# A minibinder interface on a Leptospira MarR family regulator

The target was a MarR family transcriptional regulator from Leptospira. Its site comprised two helical stretches and a short loop, which the 94-residue minibinder covered with its first two helices and their connecting loop.

Target sequence: MISMKEKLSKQSIDAWAAGLKFYTLASSKIESDLTKMKAISLTWYDVLYSVYTKPKKRSRMSDIAQEIILSKSALTRSVDKLVAEGFLKRERSEEDAREFIIEITPSGIQALRDSWPIYEEGIREVCASKLTPKETSELLRIFRKLNQT

Starting binder sequence: SEAEIRELGEAFKSFAARNIEEIQDAIEDGDTSPESARAIRFTGQRTALFAQIIRERIAASGGSESQERIAAEVRRISREVRAALGRWERLRAQ

Backbone model:
Amino acid sequence: MISMKEKLSKQSIDAWAAGLKFYTLASSKIESDLTKMKAISLTWYDVLYSVYTKPKKRSRMSDIAQEIILSKSALTRSVDKLVAEGFLKRERSEEDAREFIIEITPSGIQALRDSWPIYEEGIREVCASKLTPKETSELLRIFRKLNQT
Amino acid sequence: SEAEIRELGEAFKSFAARNIEEIQDAIEDGDTSPESARAIRFTGQRTALFAQIIRERIAASGGSESQERIAAEVRRISREVRAALGRWERLRAQ
């Protein structure tokens, strides 16, 4: 079948725009909730969680940078603050002294735990409560497909 | 509603301030890496969309005087984000 490959369909454009609108408003609502409850920010959450999910709860700085949409400057400043708060530890790599290894501390894990109920309720309010289980399953399938490299 | 638009306006101000700070930090650090360009431009695009959503909500609600003040503030902050992005792009071109 020969297709018109030069122009995106209106439906494709609308789907992209809807996704962008959803993420922007949803994340802003959740950020507001975290601030009101004096929990950690979404940025701090993303950094801590990125490290938490790694083997031995340790990560190279470069690996965190690849997983999170932050500028190099913003990531460095966030890690500095998280280290100062005692949520992360930073050590030079044994394999390459020019590289840093980032490890999440027990208090960093506790910060994730304290923040998660607020974040979870936010997800329920902006997303999960609006979908059937079938729609949730399909959404997950679609996003996994889109995230394949 | 009046309360919803006020809440969106406050969220927008907070979101845009973080975007401006990220761009300013990148300028100060001389940070022109491709990874940083992706992050800065993505957040700039989201800021522009957020501003548009607020303006559309105000127009749909009839635009009270307090809502028009929010719209003006959103436009002013949007110009600040664009100006900061422009300065960063000029640094990157060097």

All structures and outcomes here were computed predictions, untested by experiment. Each trial mutated the running best, and its mutations were carried forward only if it ranked higher. Residues belong to the binder unless identified as the target's.

## Helix 1 and its polar contacts

Trial 1 made Glu22→Asp in helix 1: predicted binding improved over the starting design. Glutamate had hydrogen-bonded to target Ser71 and rested against target Ala74, whereas aspartate kept only the latter contact. The lost bonds did not explain the gain, although a shorter acid may have fitted more easily. Asp22 was retained.

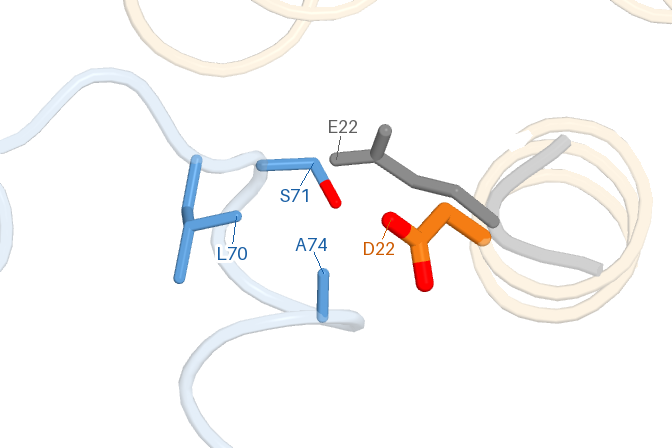
Glu22→Asp beside target Leu70, Ser71 and Ala74, with the old side chain gray, the new one orange and target residues blue. Dashes in these pictures mark polar contacts in a single prediction; the text follows the consensus of the predictions, so the two can differ.

For Ala11→Asn and Ser14→Arg in trial 2, the model expected binding to rise. Alanine had only grazed target Ser28, while Asn11 hydrogen-bonded to target Ser32. Arg14 just reached target Glu31, Ser32 and Thr35, where serine had made no lasting contact. Longer polar side chains plausibly suited this polar surface, and both were carried forward.

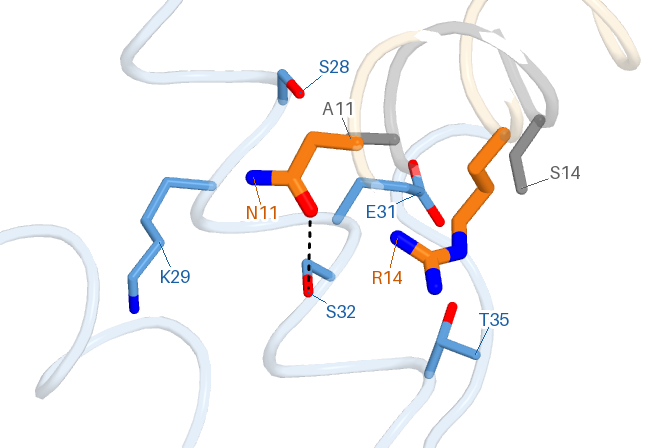
Ala11→Asn and Ser14→Arg near target Ser28, Glu31, Ser32 and Thr35.

In trial 3, Arg14→His and the loop mutation Ser33→Thr left predicted affinity about unchanged. Histidine gave up arginine's faint contacts, and neither residue at position 33 engaged the target steadily. This suggested that Arg14 contributed little, though it stayed in the running best.

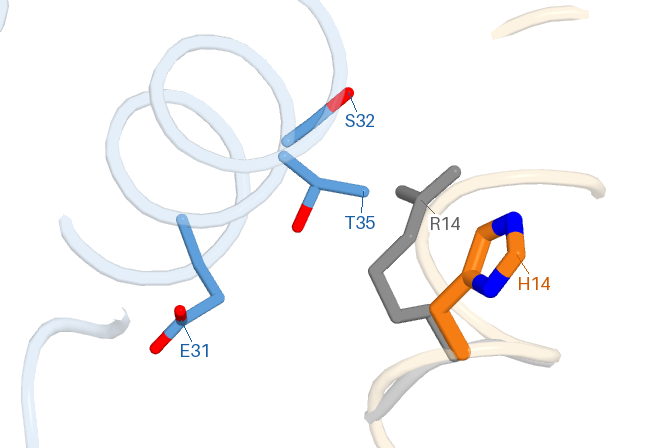
Arg14→His near target Glu31, Ser32 and Thr35.

## The two helices along the site

Trial 4, Glu35→Tyr with Leu49→Gln in helix 2, registered a fall in predicted affinity. Tyr35 brushed target Ala65 and Leu70, where glutamate had lacked a partner. Gln49 still met target Leu20, but Phe50 lost target Leu25. A polar amide may have suited this hydrophobic patch poorly, although the trial did not isolate it.

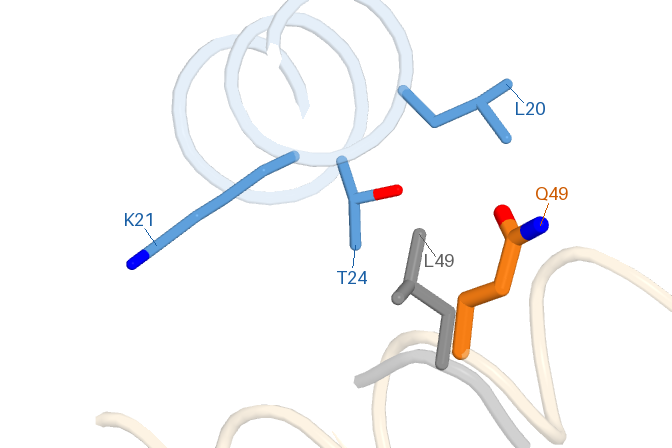
Leu49→Gln beside target Leu20, Lys21 and Thr24.

Swapping in Asn11→Tyr and Ile40→Tyr in trial 5 gave a far weaker predicted binder. Tyr11 traded a hydrogen bond for packing against target Ser28 and Ser32, and Tyr40 added a hydrogen bond to its contact with target Ser71. Meanwhile, Ala39 lost target Ile69 and Phe50 lost target Ser28, suggesting that one or both rings had shifted helix 2.

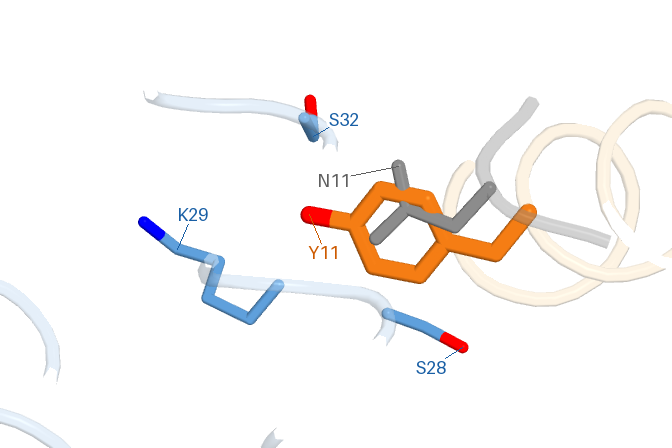
Asn11→Tyr beside target Ser28, Lys29 and Ser32.

Trial 6 combined Arg14→Ser and Asp22→Ile: modelled binding deteriorated against the running best. Position 14 lost its light contacts, and isoleucine merely skimmed target Ser71, Ser73 and Ala74, the last of which aspartate had packed against. Phe42 also left target Ile69. Since losing arginine had been tolerated earlier, a branched hydrophobe beside the target's serines was the likelier cause.

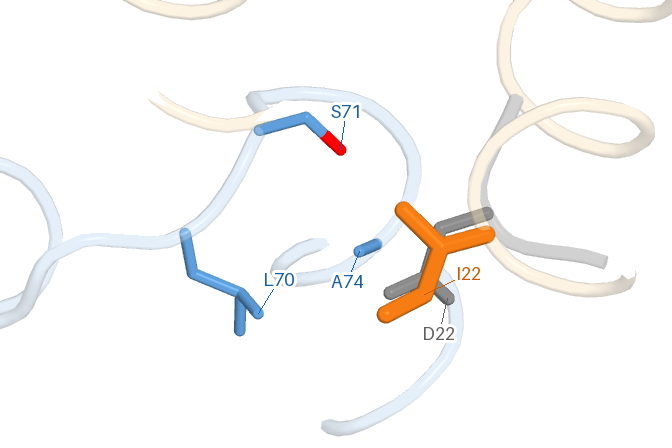
Asp22→Ile beside target Leu70, Ser71 and Ala74.

For Ala39→Asn and Arg46→Ile in trial 7, the model expected binding to fall sharply. Ala39 had nestled against target Ile69 and Leu70, while Arg46 lay on target Tyr23 and hydrogen-bonded to target Ser27. The variant could not be placed reliably, so crowding at the target's loop and the loss of arginine's reach remained conjectures.

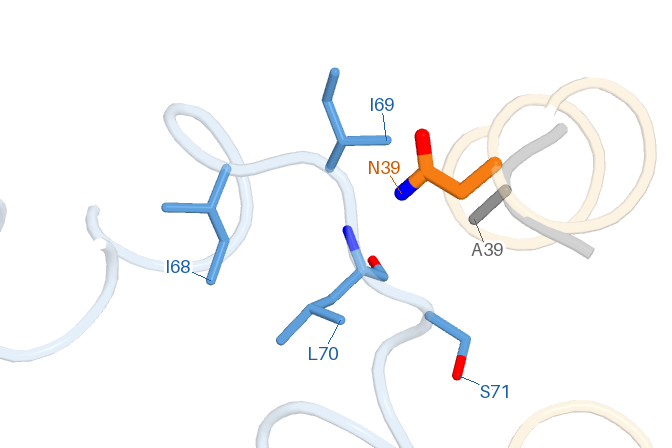
Ala39→Asn with target Ile68, Ile69, Leu70 and Ser71.

The effect of Ala26→Gln alone, in trial 8, was a large drop in predicted affinity. This helix 1 alanine had scarcely touched target Ser73, yet its replacement left no credible bound arrangement. Its value probably lay in being small where the chains came close.

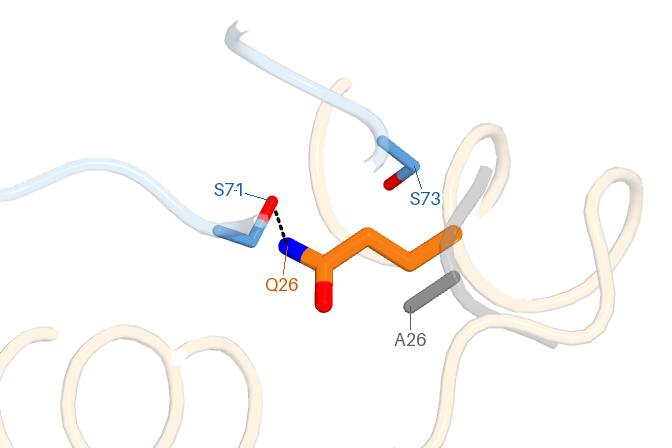
Ala26→Gln with target Ser71 and Ser73.

Trial 9, Asn11→Met, registered no clear change in predicted affinity. Methionine exchanged the hydrogen bond to target Ser32 for packing against target Ser28 and Lys29, while Arg57 approached the like-charged target Lys21. The bond thus seemed replaceable by a flexible side chain's packing, but Asn11 was kept.

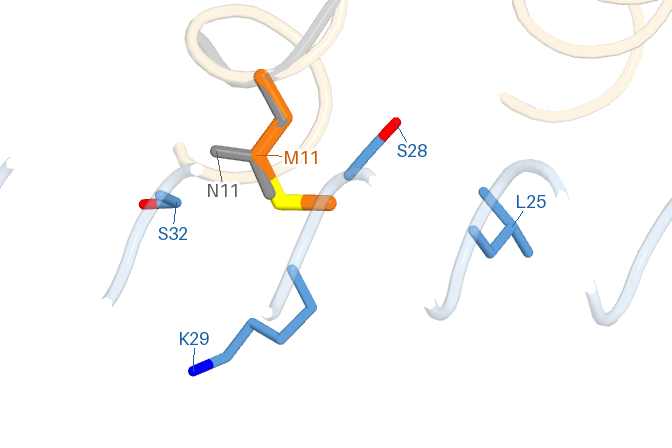
Asn11→Met beside target Leu25, Ser28, Lys29 and Ser32.

Swapping in Ser36→Asp and Ile53→Met in trial 10 produced a much weaker predicted binder. Ser36 had sat against target Ser71 and bonded to the backbone of target Lys72, and Ile53 had covered target Lys21 and Leu25. No dependable pose emerged. A carboxylate may have fitted badly against that backbone, though methionine could also have contributed.

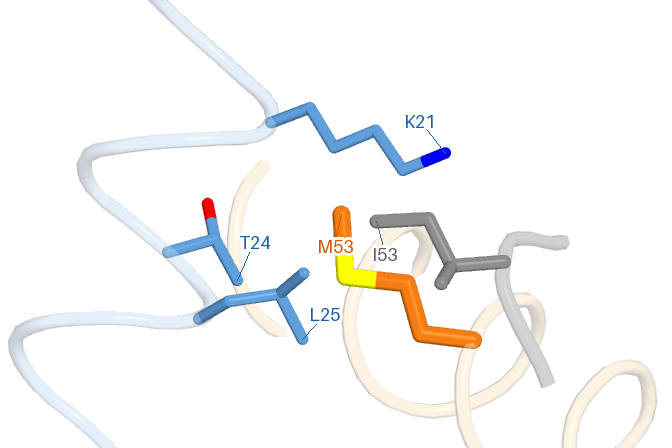
Ile53→Met with target Lys21, Thr24 and Leu25.

## The connecting loop and its flanks

Trial 11 paired Asp25→Asn with Glu35→Gln: predicted binding improved over the running best. Asn25 stayed against target Arg77 without the former salt bridge. Gln35, unlike glutamate, hydrogen-bonded to the backbone of target Leu70 and lay against target Lys72, and Ala39 gained target Ser71. An amide can donate a hydrogen bond where a carboxylate cannot, which may have outweighed the lost bridge and the contacts shed by Asp22 and Asp31. Both mutations were retained.

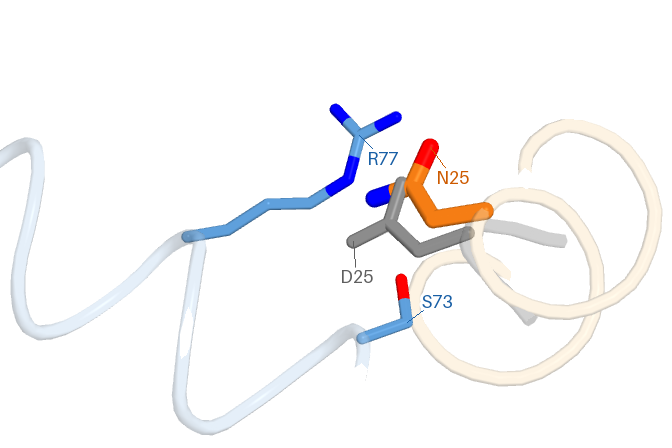
Asp25→Asn beside target Ser73 and Arg77.

For Asp31→Glu and Phe50→Ser in trial 12, binding was expected to fall steeply. In the loop, Asp31 had bonded to the backbone of target Lys72 and Ser73, whereas the longer glutamate only leaned on that lysine. Phe50 had spanned target Thr24, Leu25 and Ser28, but serine hardly reached the threonine. Either loss could have explained the decline.

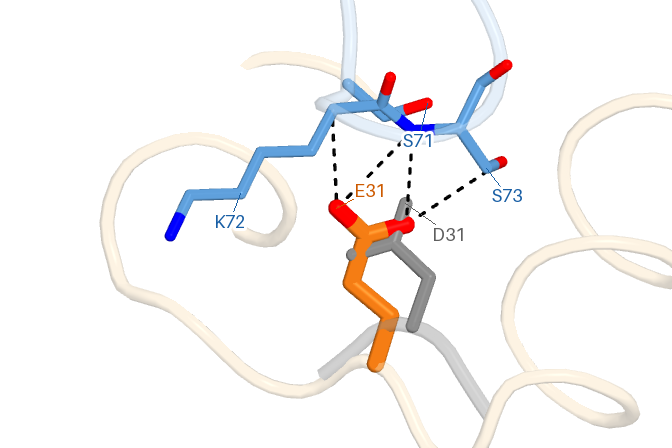
Asp31→Glu beside target Ser71, Lys72 and Ser73.

In trial 13, Ala26→Glu and Asp29→Thr greatly lowered predicted affinity. Glu26 gained hydrogen bonds to target Ser71 and Ser73, but Thr29 lost aspartate's hydrogen bond to target Ser73 and salt bridge to target Arg77. Glu28's bridge to that arginine and Asp31's backbone bonds also disappeared. Consistent with trial 8, enlarging position 26 may have disrupted the surrounding network.

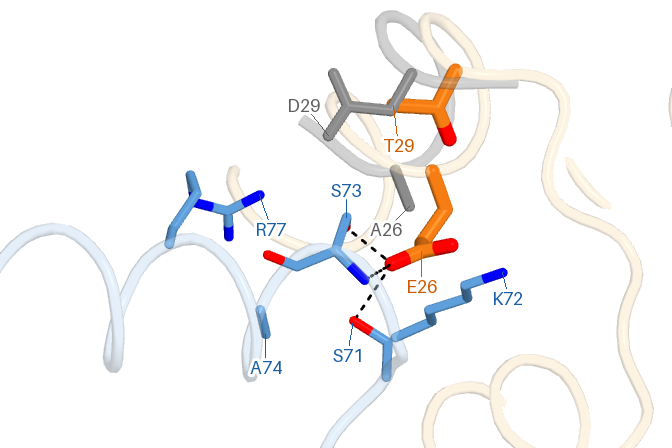
Ala26→Glu and Asp29→Thr near target Ser71, Lys72, Ser73 and Arg77.

## The packing face of helix 2 and its surroundings

Trial 14, Asn25→Glu with Ala39→His, registered a large fall in predicted affinity. Glu25 restored a salt bridge to target Arg77, but His39 lost alanine's contact with target Ile69, and Ile40 parted from target Ser71. Together with trial 7, this suggested little spare room at position 39.

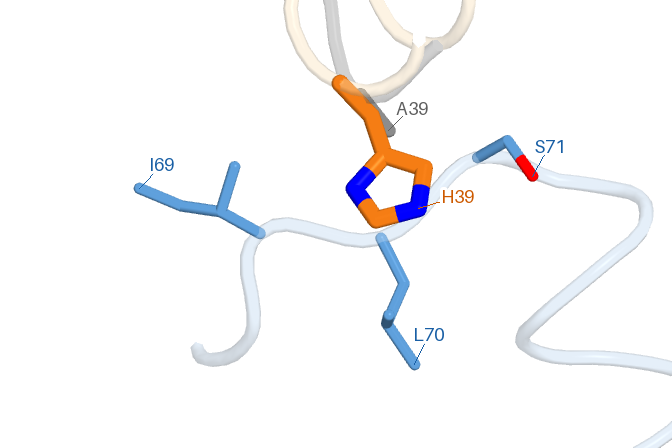
Ala39→His beside target Ile69, Leu70 and Ser71.

Swapping in Ile40→Phe and Leu49→Val in trial 15 gave a stronger predicted binder. Phe40 kept the contact with target Ser71, and Val49 met target Lys21 as well as target Leu20. Ser33 gained target Lys72 and Gln35 gained target Ser71, although Arg46 lost its bond to target Ser27. The nonpolar pair may have seated helix 2 more snugly, and both were carried forward.

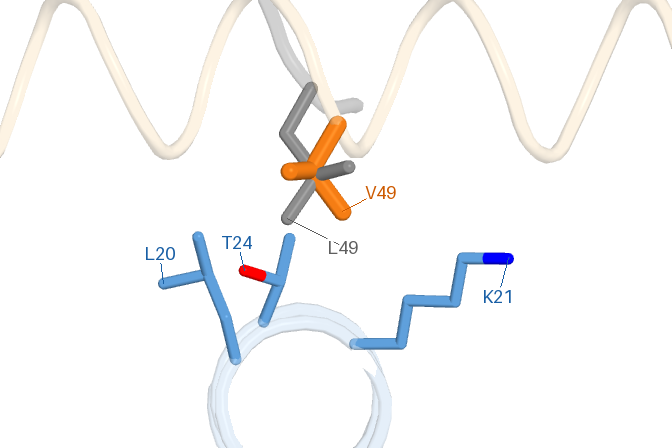
Leu49→Val beside target Leu20, Lys21 and Thr24.

Trial 16 made Ser33→Gln and Ser36→Trp: modelled binding deteriorated severely. Both serines had contacted target Lys72, Ser36 through a hydrogen bond to its backbone, and the variant had no trustworthy placement. Tryptophan was probably too bulky, although position 36 was never changed alone.

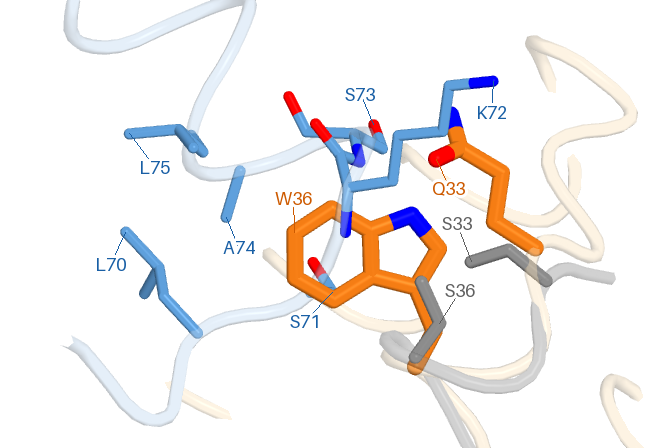
Ser36→Trp and Ser33→Gln, laid onto the earlier design's pose, near target Leu70 through Leu75.

For Glu7→Trp and Val49→Asp in trial 17, the model expected binding to drop markedly. In helix 1, Trp7 replaced a salt bridge to target Lys36 with packing against target Lys29. Asp49 lost valine's contacts with target Leu20 and Lys21, Arg18 lost its bridge to target Glu31, and Phe42 left target Tyr23. As in trial 4, polarity at position 49 was a plausible liability.

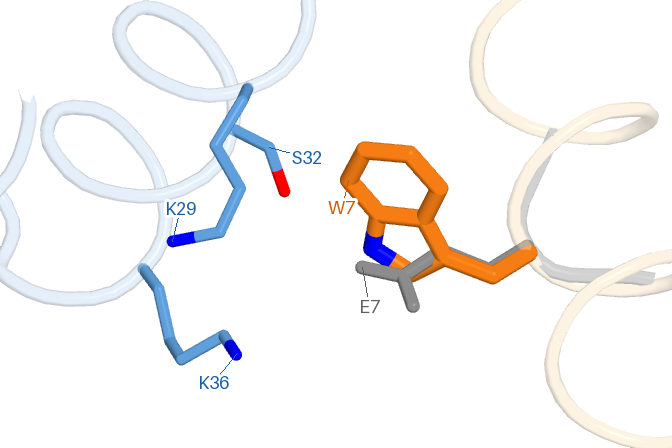
Glu7→Trp beside target Lys29, Ser32 and Lys36.

## The interface as a whole

The best design came from trial 15 and ranked far above the start in predicted binding. It carried Ala11→Asn, Ser14→Arg, Glu22→Asp, Asp25→Asn, Glu35→Gln, Ile40→Phe and Leu49→Val, and its interface was modelled with confidence.

Final binder sequence: SEAEIRELGENFKRFAARNIEDIQNAIEDGDTSPQSARAFRFTGQRTAVFAQIIRERIAASGGSESQERIAAEVRRISREVRAALGRWERLRAQ

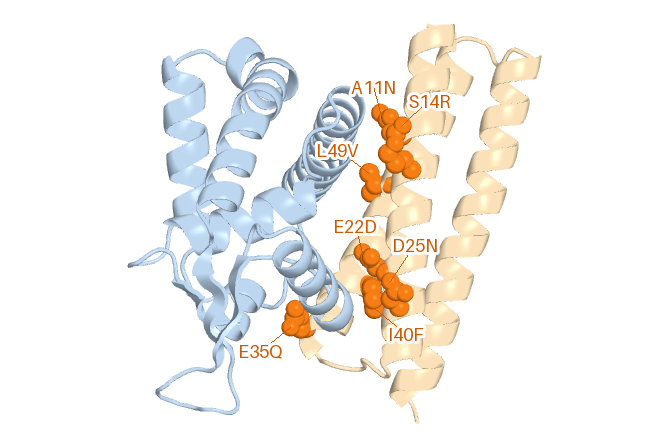
The final complex, with the target pale blue, the binder pale orange and side chains that differ from the start as orange spheres.

The predictions favored nonpolar side chains at binder positions 49, 50 and 53 over the patch around target Leu20 and Leu25, with Phe42 and Arg46 against target Tyr23. Along target Ile69 to Ser73, they favored small residues at binder positions 26, 36 and 39, an amide at 35 and phenylalanine at 40. Short acids suited positions 22, 29 and 31, with Glu28 and Asp29 pairing with target Arg77. Positions 11 and 14 were more permissive.

Most mutations were tested in pairs, so these preferences were largely inferred. The predictions disfavored enlarging the small residues, placing polar side chains on the hydrophobic patch, and adding hydrogen bonds or salt bridges at the expense of the close fit around the target's loop.